# Editing a nanobody against a bacterial STAS domain-containing protein

The target is a STAS domain-containing protein from Propionibacteriales, and the sequence used here may be one domain of it.

Target sequence: MSEQDRRLWHVTLTVAGDTVEPMLLRGALSRLREERPFIDTVEFTQNSAELQFWDEGAAMLDVASLALRLWSEHRESAGLPNWETVGLEVVEKSVRDTRGGVRSDQLTAPAPHPFHL

The binder is a 120-residue nanobody. Both chains are numbered sequentially, with no antibody numbering scheme.

Starting design: QVQLQESGGGLVQAGGSLRLSCAASGSTFGIYTMGWYRQAPGKEREQVAGINILGSTTYADSVKGRFTISRDNDTVYLQMNSLKPEDTAVYYCAAKKKFLSRGYEEETYWGQGTQVTVSS

Predicted structure:
Amino acid sequence: MSEQDRRLWHVTLTVAGDTVEPMLLRGALSRLREERPFIDTVEFTQNSAELQFWDEGAAMLDVASLALRLWSEHRESAGLPNWETVGLEVVEKSVRDTRGGVRSDQLTAPAPHPFHL
Amino acid sequence: QVQLQESGGGLVQAGGSLRLSCAASGSTFGIYTMGWYRQAPGKEREQVAGINILGSTTYADSVKGRFTISRDNDTVYLQMNSLKPEDTAVYYCAAKKKFLSRGYEEETYWGQGTQVTVSS
């Protein structure tokens, strides 16, 4: 693909399920990010996690389909709980850059105090 | 495409300081992990410092406590204090990124380098 045809997408993947002790979850999420270094940020609570990363692709659906498989394909190697994907956002960089002044907590109900990696 | 231009190199006495800058062009600068690397004659290029998109930093053991990497909107810096003759090298700025869609293939862009020479 030429550089002019290259599209960049910001991906936010949300997973959730049964409560897990936060220190165990922190360890497992740290292993996931070490094994999958394209992941930029990880925020979590005792029963949810939000992963953010950039990806490239010609079509949003291609980016989305890869993102939706991330948890199920990699969680076991990191020792992560059998949680489900419950949210996905895929936004092109040009659109996200235009939105840069609006905080996410002003657009949606805020999560309880997330832990950060 | 990311294009990188280093500046700030030069000749300095041991114990002195220099500040390197790396100006980046391209709308995608903010998604890359940035780093400073150096290569002395006859040696392999080595990482000196890195900084990710969240501002988290790493340093080679040989420079910890003496060098500080930082970044702003379109520039990466390396503050070099307490310079030693063994710090003499060409210093390179690099931008690196791995993508899920590319099966972990790492994309790397390099600057042309700037010479740092530390005299005894």
């Amino acid at each position: 693909m030429s550089e002019q045809d290259r599209r960049l997408w910001h991906v936010t993947l949300t997973v959730a399920g049964d409560t897990v002790e936060p220190m165990l979850l922190r360890g497992a999420l740290s292993r996931l990010r070490e094994e999958r270094p394209f992941i930029d940020t990880v925020e979590f609570t005792q029963n949810s996690a939000e992963l953010q990363f950039w990806d490239e692709g010609a079509a949003m659906l291609d980016v989305a389909s890869l993102a939706l498989r991330l948890w199920s394909e990699h969680r076991e190697s990191a020792g992560l709980p059998n949680w489900e994907t419950v949210g996905l956002e895929v936004v092109e960089k040009s659109v996200r850059d235009t939105r840069g002044g609006v905080r996410s907590d002003q657009l949606t109900a805020p999560a309880p105090h997330p832990f950060h990696l | 495409q990311v294009q990188l231009q280093e500046s700030g190199g030069g000749l300095v006495q041991a114990g002195g300081s220099l500040r390197l800058s790396c100006a980046a062009s391209g709308s995608t600068f903010g998604i890359y992990t940035m780093g400073w690397y150096r290569q002395a004659p006859g040696k392999e290029r080595e990482q000196v410092a890195g900084i990710n998109i969240l501002g988290s930093t790493t340093y080679a053991d040989s420079v910890k406590g003496r060098f500080t990497i930082s970044r702003d909107n379109d520039t990466v810096y390396l503050q070099m204090n307490s310079l030693k003759p063994e710090d003499t090298a060409v210093y390179y700025c690099a931008a690196k990124k791995k993508f899920l869609s590319r099966g972990y293939e790492e994309e790397t862009y390099w600057g042309q380098g700037t010479q740092v020479t530390v005299s005894s």

The target's site spans strand residues Leu8, Asp40, Thr41 and Phe53 to Glu56, loop residues Arg6 and Arg36 to Phe38, and helical residues such as Leu66, Leu70, His74 and Lys93. All structures and binding effects below are computed, not measured. Each design is compared with the parent sequence, meaning the best one so far.

## 1. L54F and E107G

With L54F and E107G, predicted binding falls sharply. In the parent sequence, CDR2's Leu54 rests against the target's Thr41, and CDR3's Glu107 forms a salt bridge with the target's Arg6. Glycine cannot keep that charge pair, but the variant has no reliable pose in which to examine either edit. Neither is kept.

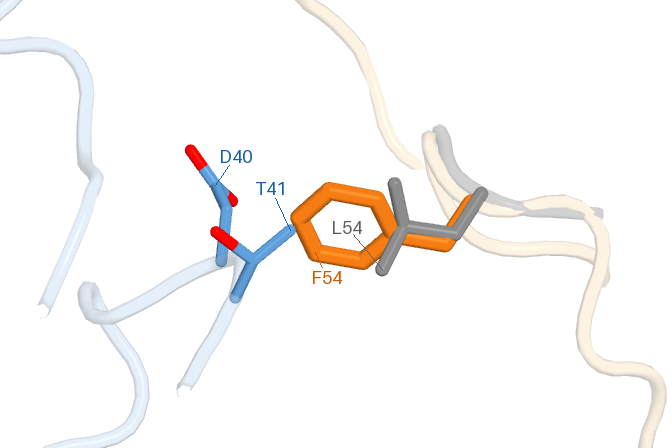
L54F near the target's Asp40 and Thr41, laid onto the earlier pose, with the old side chain gray, the new one orange and target residues blue. Each close-up shows one of several predicted models, with close polar atoms joined by dashes; only those that persist from model to model count as bonds in the text.

## 2. K98I and L100Y

One would expect the K98I, L100Y variant to bind more tightly than the parent sequence. Both edits lie in CDR3. Ile98 touches the target's Pro37, as lysine did. Tyr100 keeps leucine's contacts with the target's Phe38, Phe53, Leu66 and Asp55, while also reaching Leu70 and packing and hydrogen bonding with His74. A large ring with a polar tip plausibly suits this greasy patch with a histidine at its edge. Both edits carry forward.

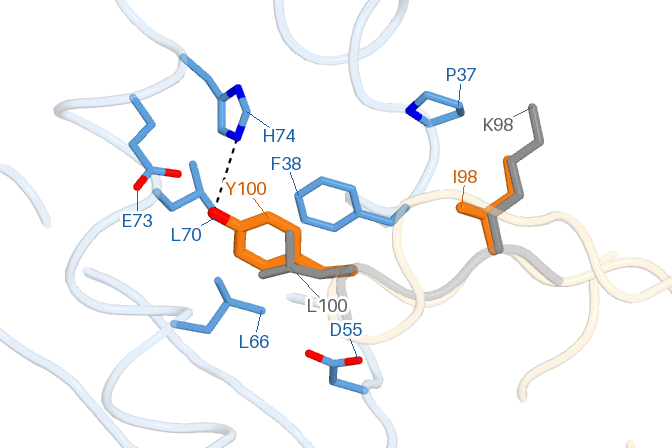
L100Y and K98I with target residues including Pro37, Phe38, Leu66, Leu70 and His74.

## 3. T28I and K97R

The T28I, K97R variant probably binds better, by the prediction. CDR1's Thr28 only grazes the target's Leu8 and Lys93, and isoleucine makes no lasting contact. In CDR3, Arg97 preserves lysine's salt bridge to the target's Asp40 and its packing on Trp54, then adds hydrogen bonds to the backbone of Phe38 and Trp54. Arginine's broad, donor-rich head is the likelier source of the gain, though it is not tested alone. Both edits join the parent sequence.

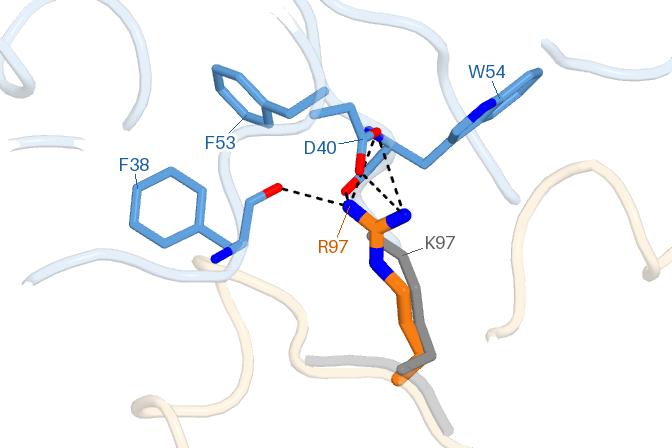
K97R beside the target's Phe38, Asp40, Phe53 and Trp54.

## 4. T33S and N52D

Set against the parent sequence, the T33S, N52D variant is predicted to bind about equally well. Neither position 33 in CDR1 nor position 52 in CDR2 touches the target consistently, before or after, which may be why even an added charge matters little. The parent sequence stays.

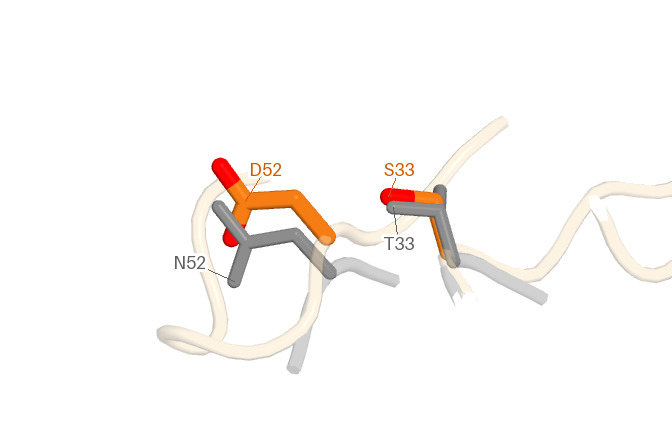
T33S and N52D, with no target residue close enough to draw.

## 5. L54D and R102Y

L54D and R102Y on the binder: predicted binding goes down. Asp54 loses leucine's contact with the target's Thr41 and puts a negative charge in the loop facing Asp40. In CDR3, Tyr102 escapes arginine's like-charge encounter with the target's Arg6 and hydrogen bonds to Arg6 and Glu56, but gives up the Glu56 salt bridge. The binder's Glu107 also loses its bridge to Arg6. The new bonds apparently fail to cover these losses, and both edits are dropped.

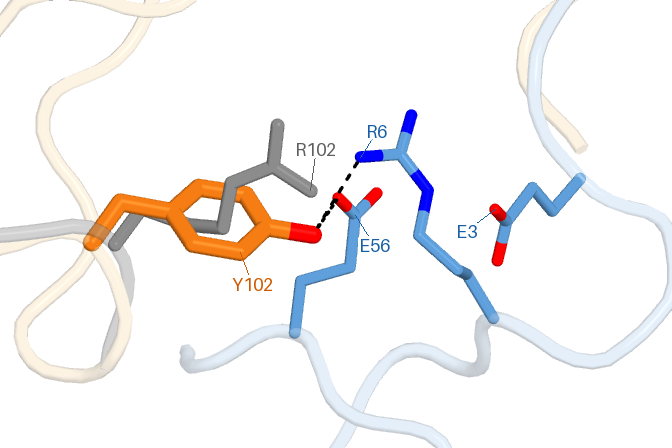
R102Y with the target's Glu3, Arg6 and Glu56.

## 6. I53F and S101R

According to the prediction, I53F and S101R make the binder worse at holding the target. CDR2's position 53 leans on the target's Asp40 either way. In CDR3, Arg101 trades serine's side-chain hydrogen bond to the target's Asp55 for a salt bridge, and reaches Asp62 and Leu66. However, the binder's Tyr100 loses its backbone bond to Asp55, and Arg97 its bond to Trp54. The bulkier residue may unsettle its neighbours. Neither edit is kept.

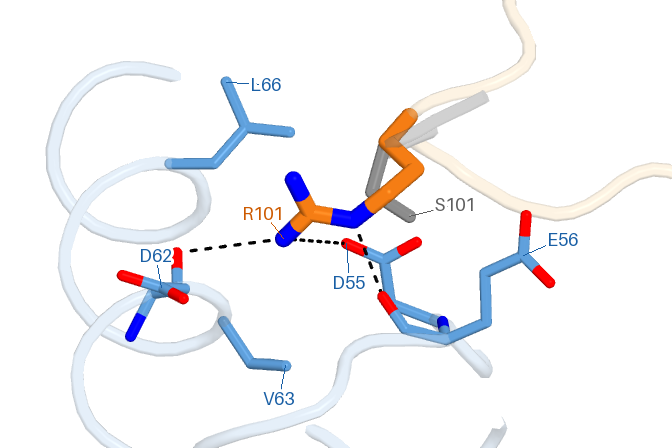
S101R with target residues including Asp55, Glu56, Asp62 and Leu66.

## 7. L54F and Y104E

For L54F with Y104E, the predicted direction of binding is upward. The binder's Phe54 covers the target's Asp40 as well as Thr41. In CDR3, Glu104 stays against the target's Phe38 and exchanges tyrosine's hydrogen bond to His74 for a salt bridge with Arg36. Wider packing and a matched charge could both help, and both edits carry forward. Since L54F is tolerated here, E107G becomes the main suspect in design 1.

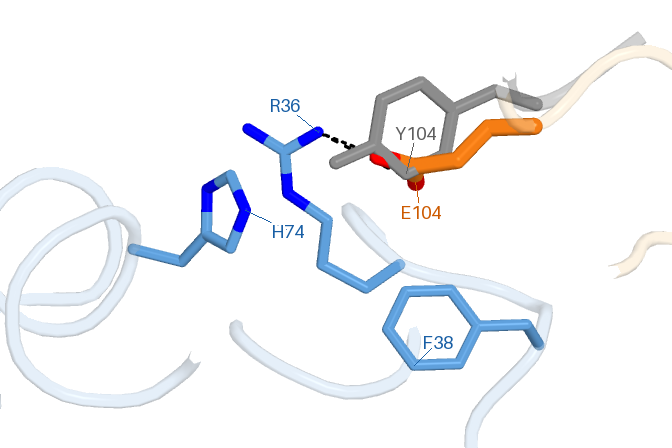
Y104E with the target's Arg36, Phe38 and His74.

## 8. Y32D and R102S

The Y32D, R102S variant would be expected to bind far more weakly. CDR1's Tyr32 merely brushes the target's Arg6 and Leu8, whereas Asp32 sits against Pro37 in a shifted pose. The binder's Phe29 takes over from Ile31 on the target's Trp54 and Lys93. Meanwhile, Ser102 makes no lasting contact, so the Glu56 salt bridge disappears. Either the shift or the lost bridge could be costly, and the parent sequence stands.

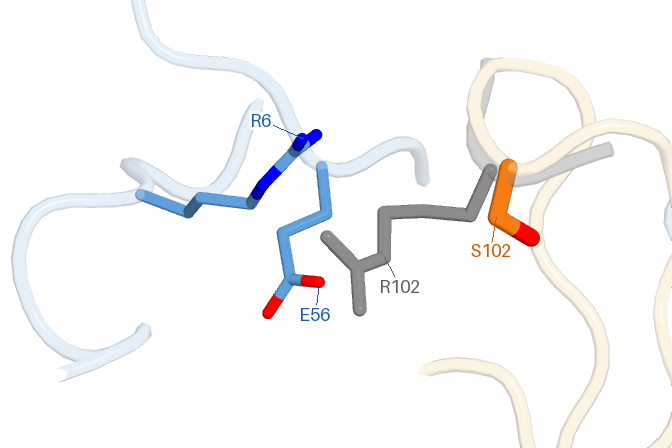
R102S near the target's Arg6 and Glu56.

## 9. I53F and Y100F

The I53F, Y100F variant is modelled as binding much worse. Phe100 keeps all of tyrosine's packing but lacks the hydroxyl that bonds to the target's His74. The binder's Phe53 still touches the target's Asp40, while its neighbour Phe54 loses that contact. The hydroxyl may matter a good deal, but I53F also appears in the weaker design 6 and could share the blame. Both edits are discarded.

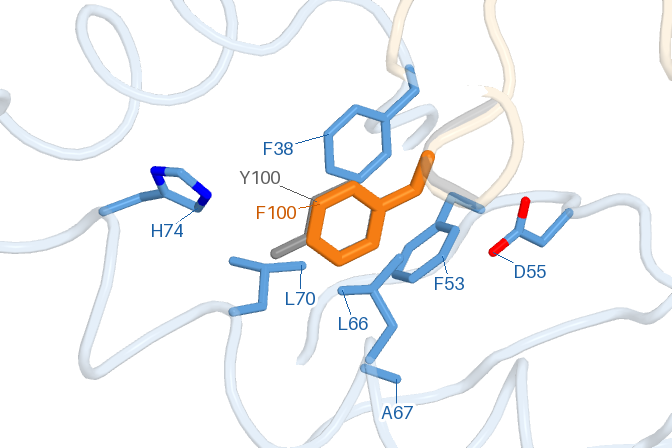
Y100F among target residues including Phe38, Phe53, Leu66, Leu70 and His74.

## 10. S27A and Y32K

Compared with the parent sequence, the S27A, Y32K variant is predicted to bind worse. In CDR1, Ala27 loses serine's backbone hydrogen bond to the target's Lys93. Lys32 gains contacts with the target's Pro37 and Phe38 and a salt bridge to Asp40, but the pose shifts, and Phe29 again displaces Ile31. Both replacements of Tyr32 come with this rearrangement, suggesting that it helps position CDR1. Neither edit is kept.

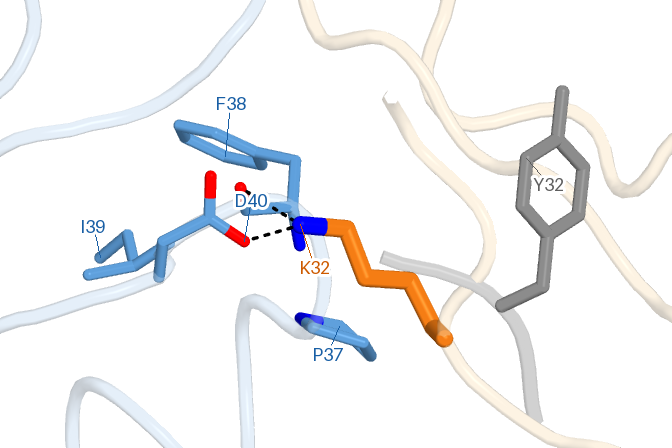
Y32K by the target's Pro37, Phe38, Ile39 and Asp40, with the old binder laid onto the new pose.

## 11. I53K and Y100V

I53K with Y100V sends predicted binding steeply down. Lys53 adds a salt bridge to the target's Asp40. Valine, however, touches only Phe38 and Asp55, giving up tyrosine's hydrogen bonds and its reach to the target's Phe53, Leu66, Leu70 and His74. It seems too short for this patch, and the new charge pair does not rescue the design. The parent sequence is unchanged.

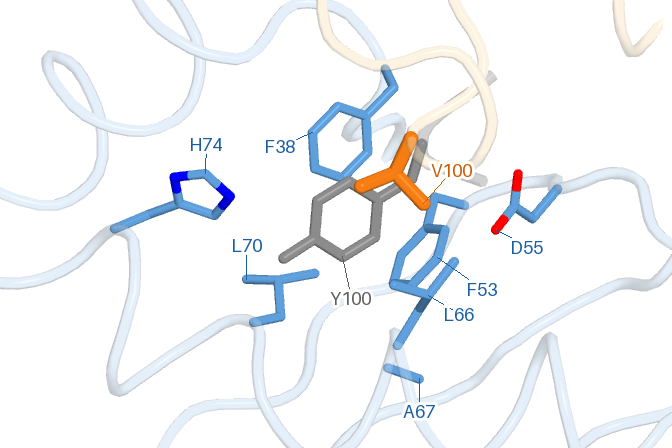
Y100V with target residues including Phe38, Asp55, Leu66, Leu70 and His74.

## 12. F99K and E104K

The prediction is that F99K and E104K leave the binder far worse at holding the target. In the parent sequence, CDR3's Phe99 lies against the target's Leu8, Trp54, Asp55 and Glu56, and Glu104 pairs with Arg36. The variant has no dependable pose, but losing that ring and placing a positive charge near an arginine are both plausible causes. Both edits are dropped.

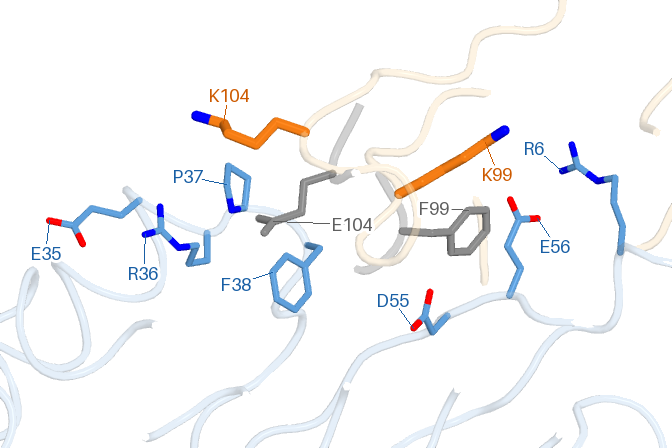
F99K and E104K with target residues including Arg36, Phe38, Asp55 and Glu56.

## 13. I31L and F54T

For I31L with F54T, predicted binding moves downward. CDR1's Leu31 keeps isoleucine's contacts with the target's Trp54 and Lys93 and adds Leu8. The smaller Thr54 lets go of the target's Asp40 and Thr41, and the binder's Arg97 stops packing on Trp54. The lost packing may outweigh the gain, and neither edit is kept.

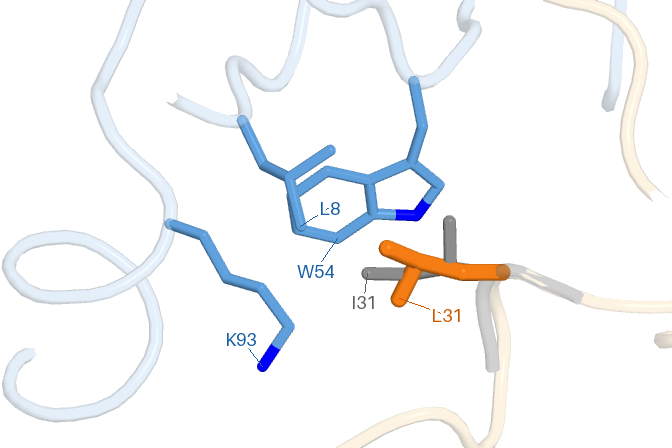
I31L beside the target's Leu8, Trp54 and Lys93.

## 14. F99D and R102Y

One would expect much weaker binding from the F99D, R102Y variant, and no trustworthy pose emerges. Aspartate replaces the ring that sat against the target's Leu8 and Trp54, close to the acidic Asp55 and Glu56, while tyrosine cannot form Arg102's salt bridge. R102Y still allowed a pose in design 5, so F99D is the likelier culprit. The parent sequence stays.

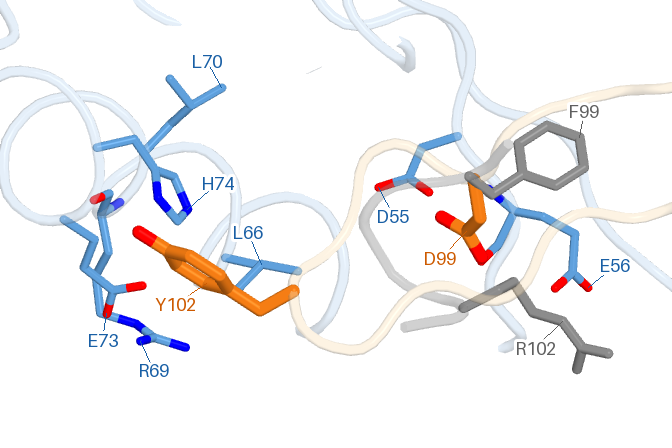
F99D and R102Y laid onto the earlier pose, with target residues including Asp55, Glu56 and Leu66.

## 15. S27G and Y100I

The S27G, Y100I variant is computed to bind far worse. Gly27 only skims the target's Lys93, without serine's backbone hydrogen bond. Ile100 holds the target's Phe38 and Leu66 but loses Phe53, Leu70, His74 and the backbone bond to Asp55. As with valine, being hydrophobic appears not to be enough here. Both edits are discarded.

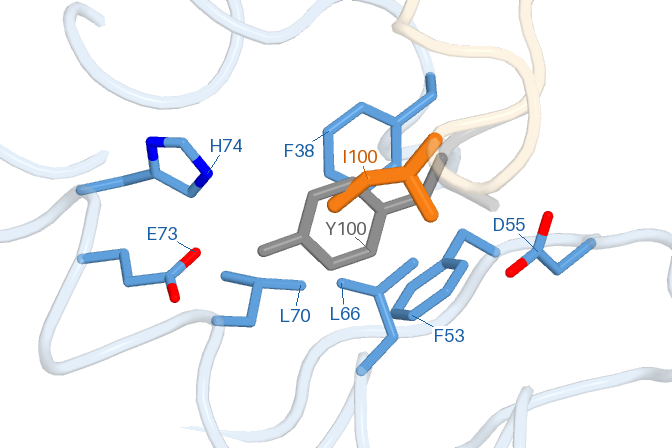
Y100I with target residues including Phe38, Phe53, Leu66, Leu70 and His74.

## 16. I31L and F54M

The I31L, F54M variant is judged a weaker binder in the modelling. Leu31 again adds the target's Leu8, and Arg97 again slips off Trp54. Methionine, though long and hydrophobic, does not settle on the target's Asp40 or Thr41. A flat ring may fit better there, but I31L is shared with design 13 and could explain both results. Neither edit is kept.

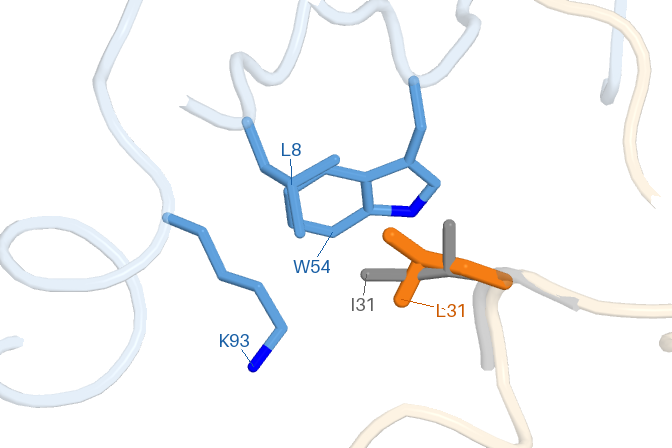
I31L against the target's Leu8, Trp54 and Lys93.

## 17. S101P and E104D

S101P and E104D on the binder: predicted binding drops heavily, with no credible pose. Ser101 bonds to the target's Asp55 through both backbone and side chain, and proline has neither an amide hydrogen nor a hydroxyl to offer. Asp104 keeps glutamate's charge but may be too short to reach the target's Arg36. Neither edit is kept.

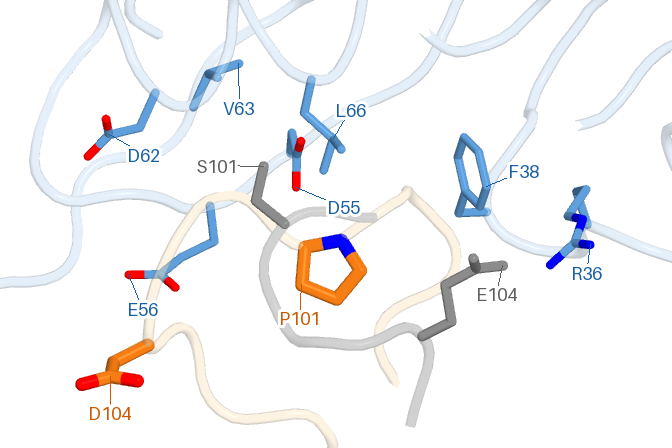
S101P and E104D laid onto the earlier pose, with target residues including Arg36, Phe38 and Asp55.

## What this target wants from a binder

The best overall is design 7, carrying T28I, L54F, K97R, K98I, L100Y and Y104E. It has a confidently modelled interface and is predicted to bind far better than the starting design.

Final sequence: QVQLQESGGGLVQAGGSLRLSCAASGSIFGIYTMGWYRQAPGKEREQVAGINIFGSTTYADSVKGRFTISRDNDTVYLQMNSLKPEDTAVYYCAAKRIFYSRGEEEETYWGQGTQVTVSS

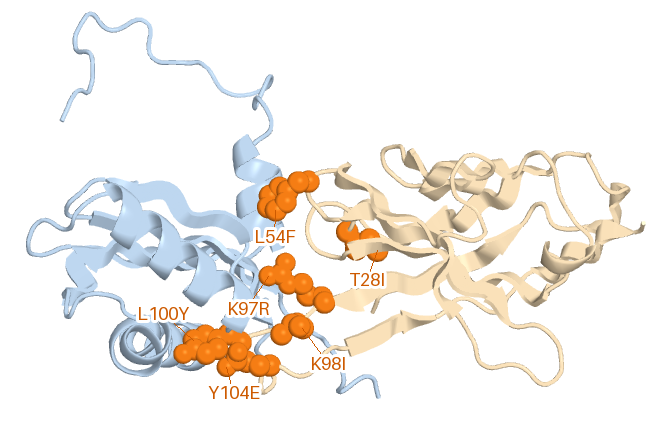
The whole final complex, with the target pale blue, the binder pale orange and side chains that differ from the start as orange spheres.

Because edits come in pairs, individual preferences are inferences. The predictions favor an interface carried by CDR3. The binder's Phe99 lays a ring on the target's Leu8 and Trp54, Tyr100 spans the hydrophobic patch from Phe38 to Leu70 and bonds to His74, and Ile98 covers Pro37 and Phe38. A small hydrogen-bond donor, Ser101, meets the target's Asp55.

Around this core, they favor complementary charges: the binder's Arg97 and Arg102 opposite the target's Asp40 and Glu56, and its Glu104 and Glu107 opposite Arg36 and Arg6. In the other loops, they favor keeping Ser27, Ile31, Tyr32 and Ile53, with phenylalanine at binder position 54.

They disfavor a charge at binder position 99, short branched residues or a missing hydroxyl at 100, arginine or proline at 101, and giving up the existing salt bridges. A new salt bridge is no guarantee of better predicted binding when established packing and hydrogen bonds are lost alongside it.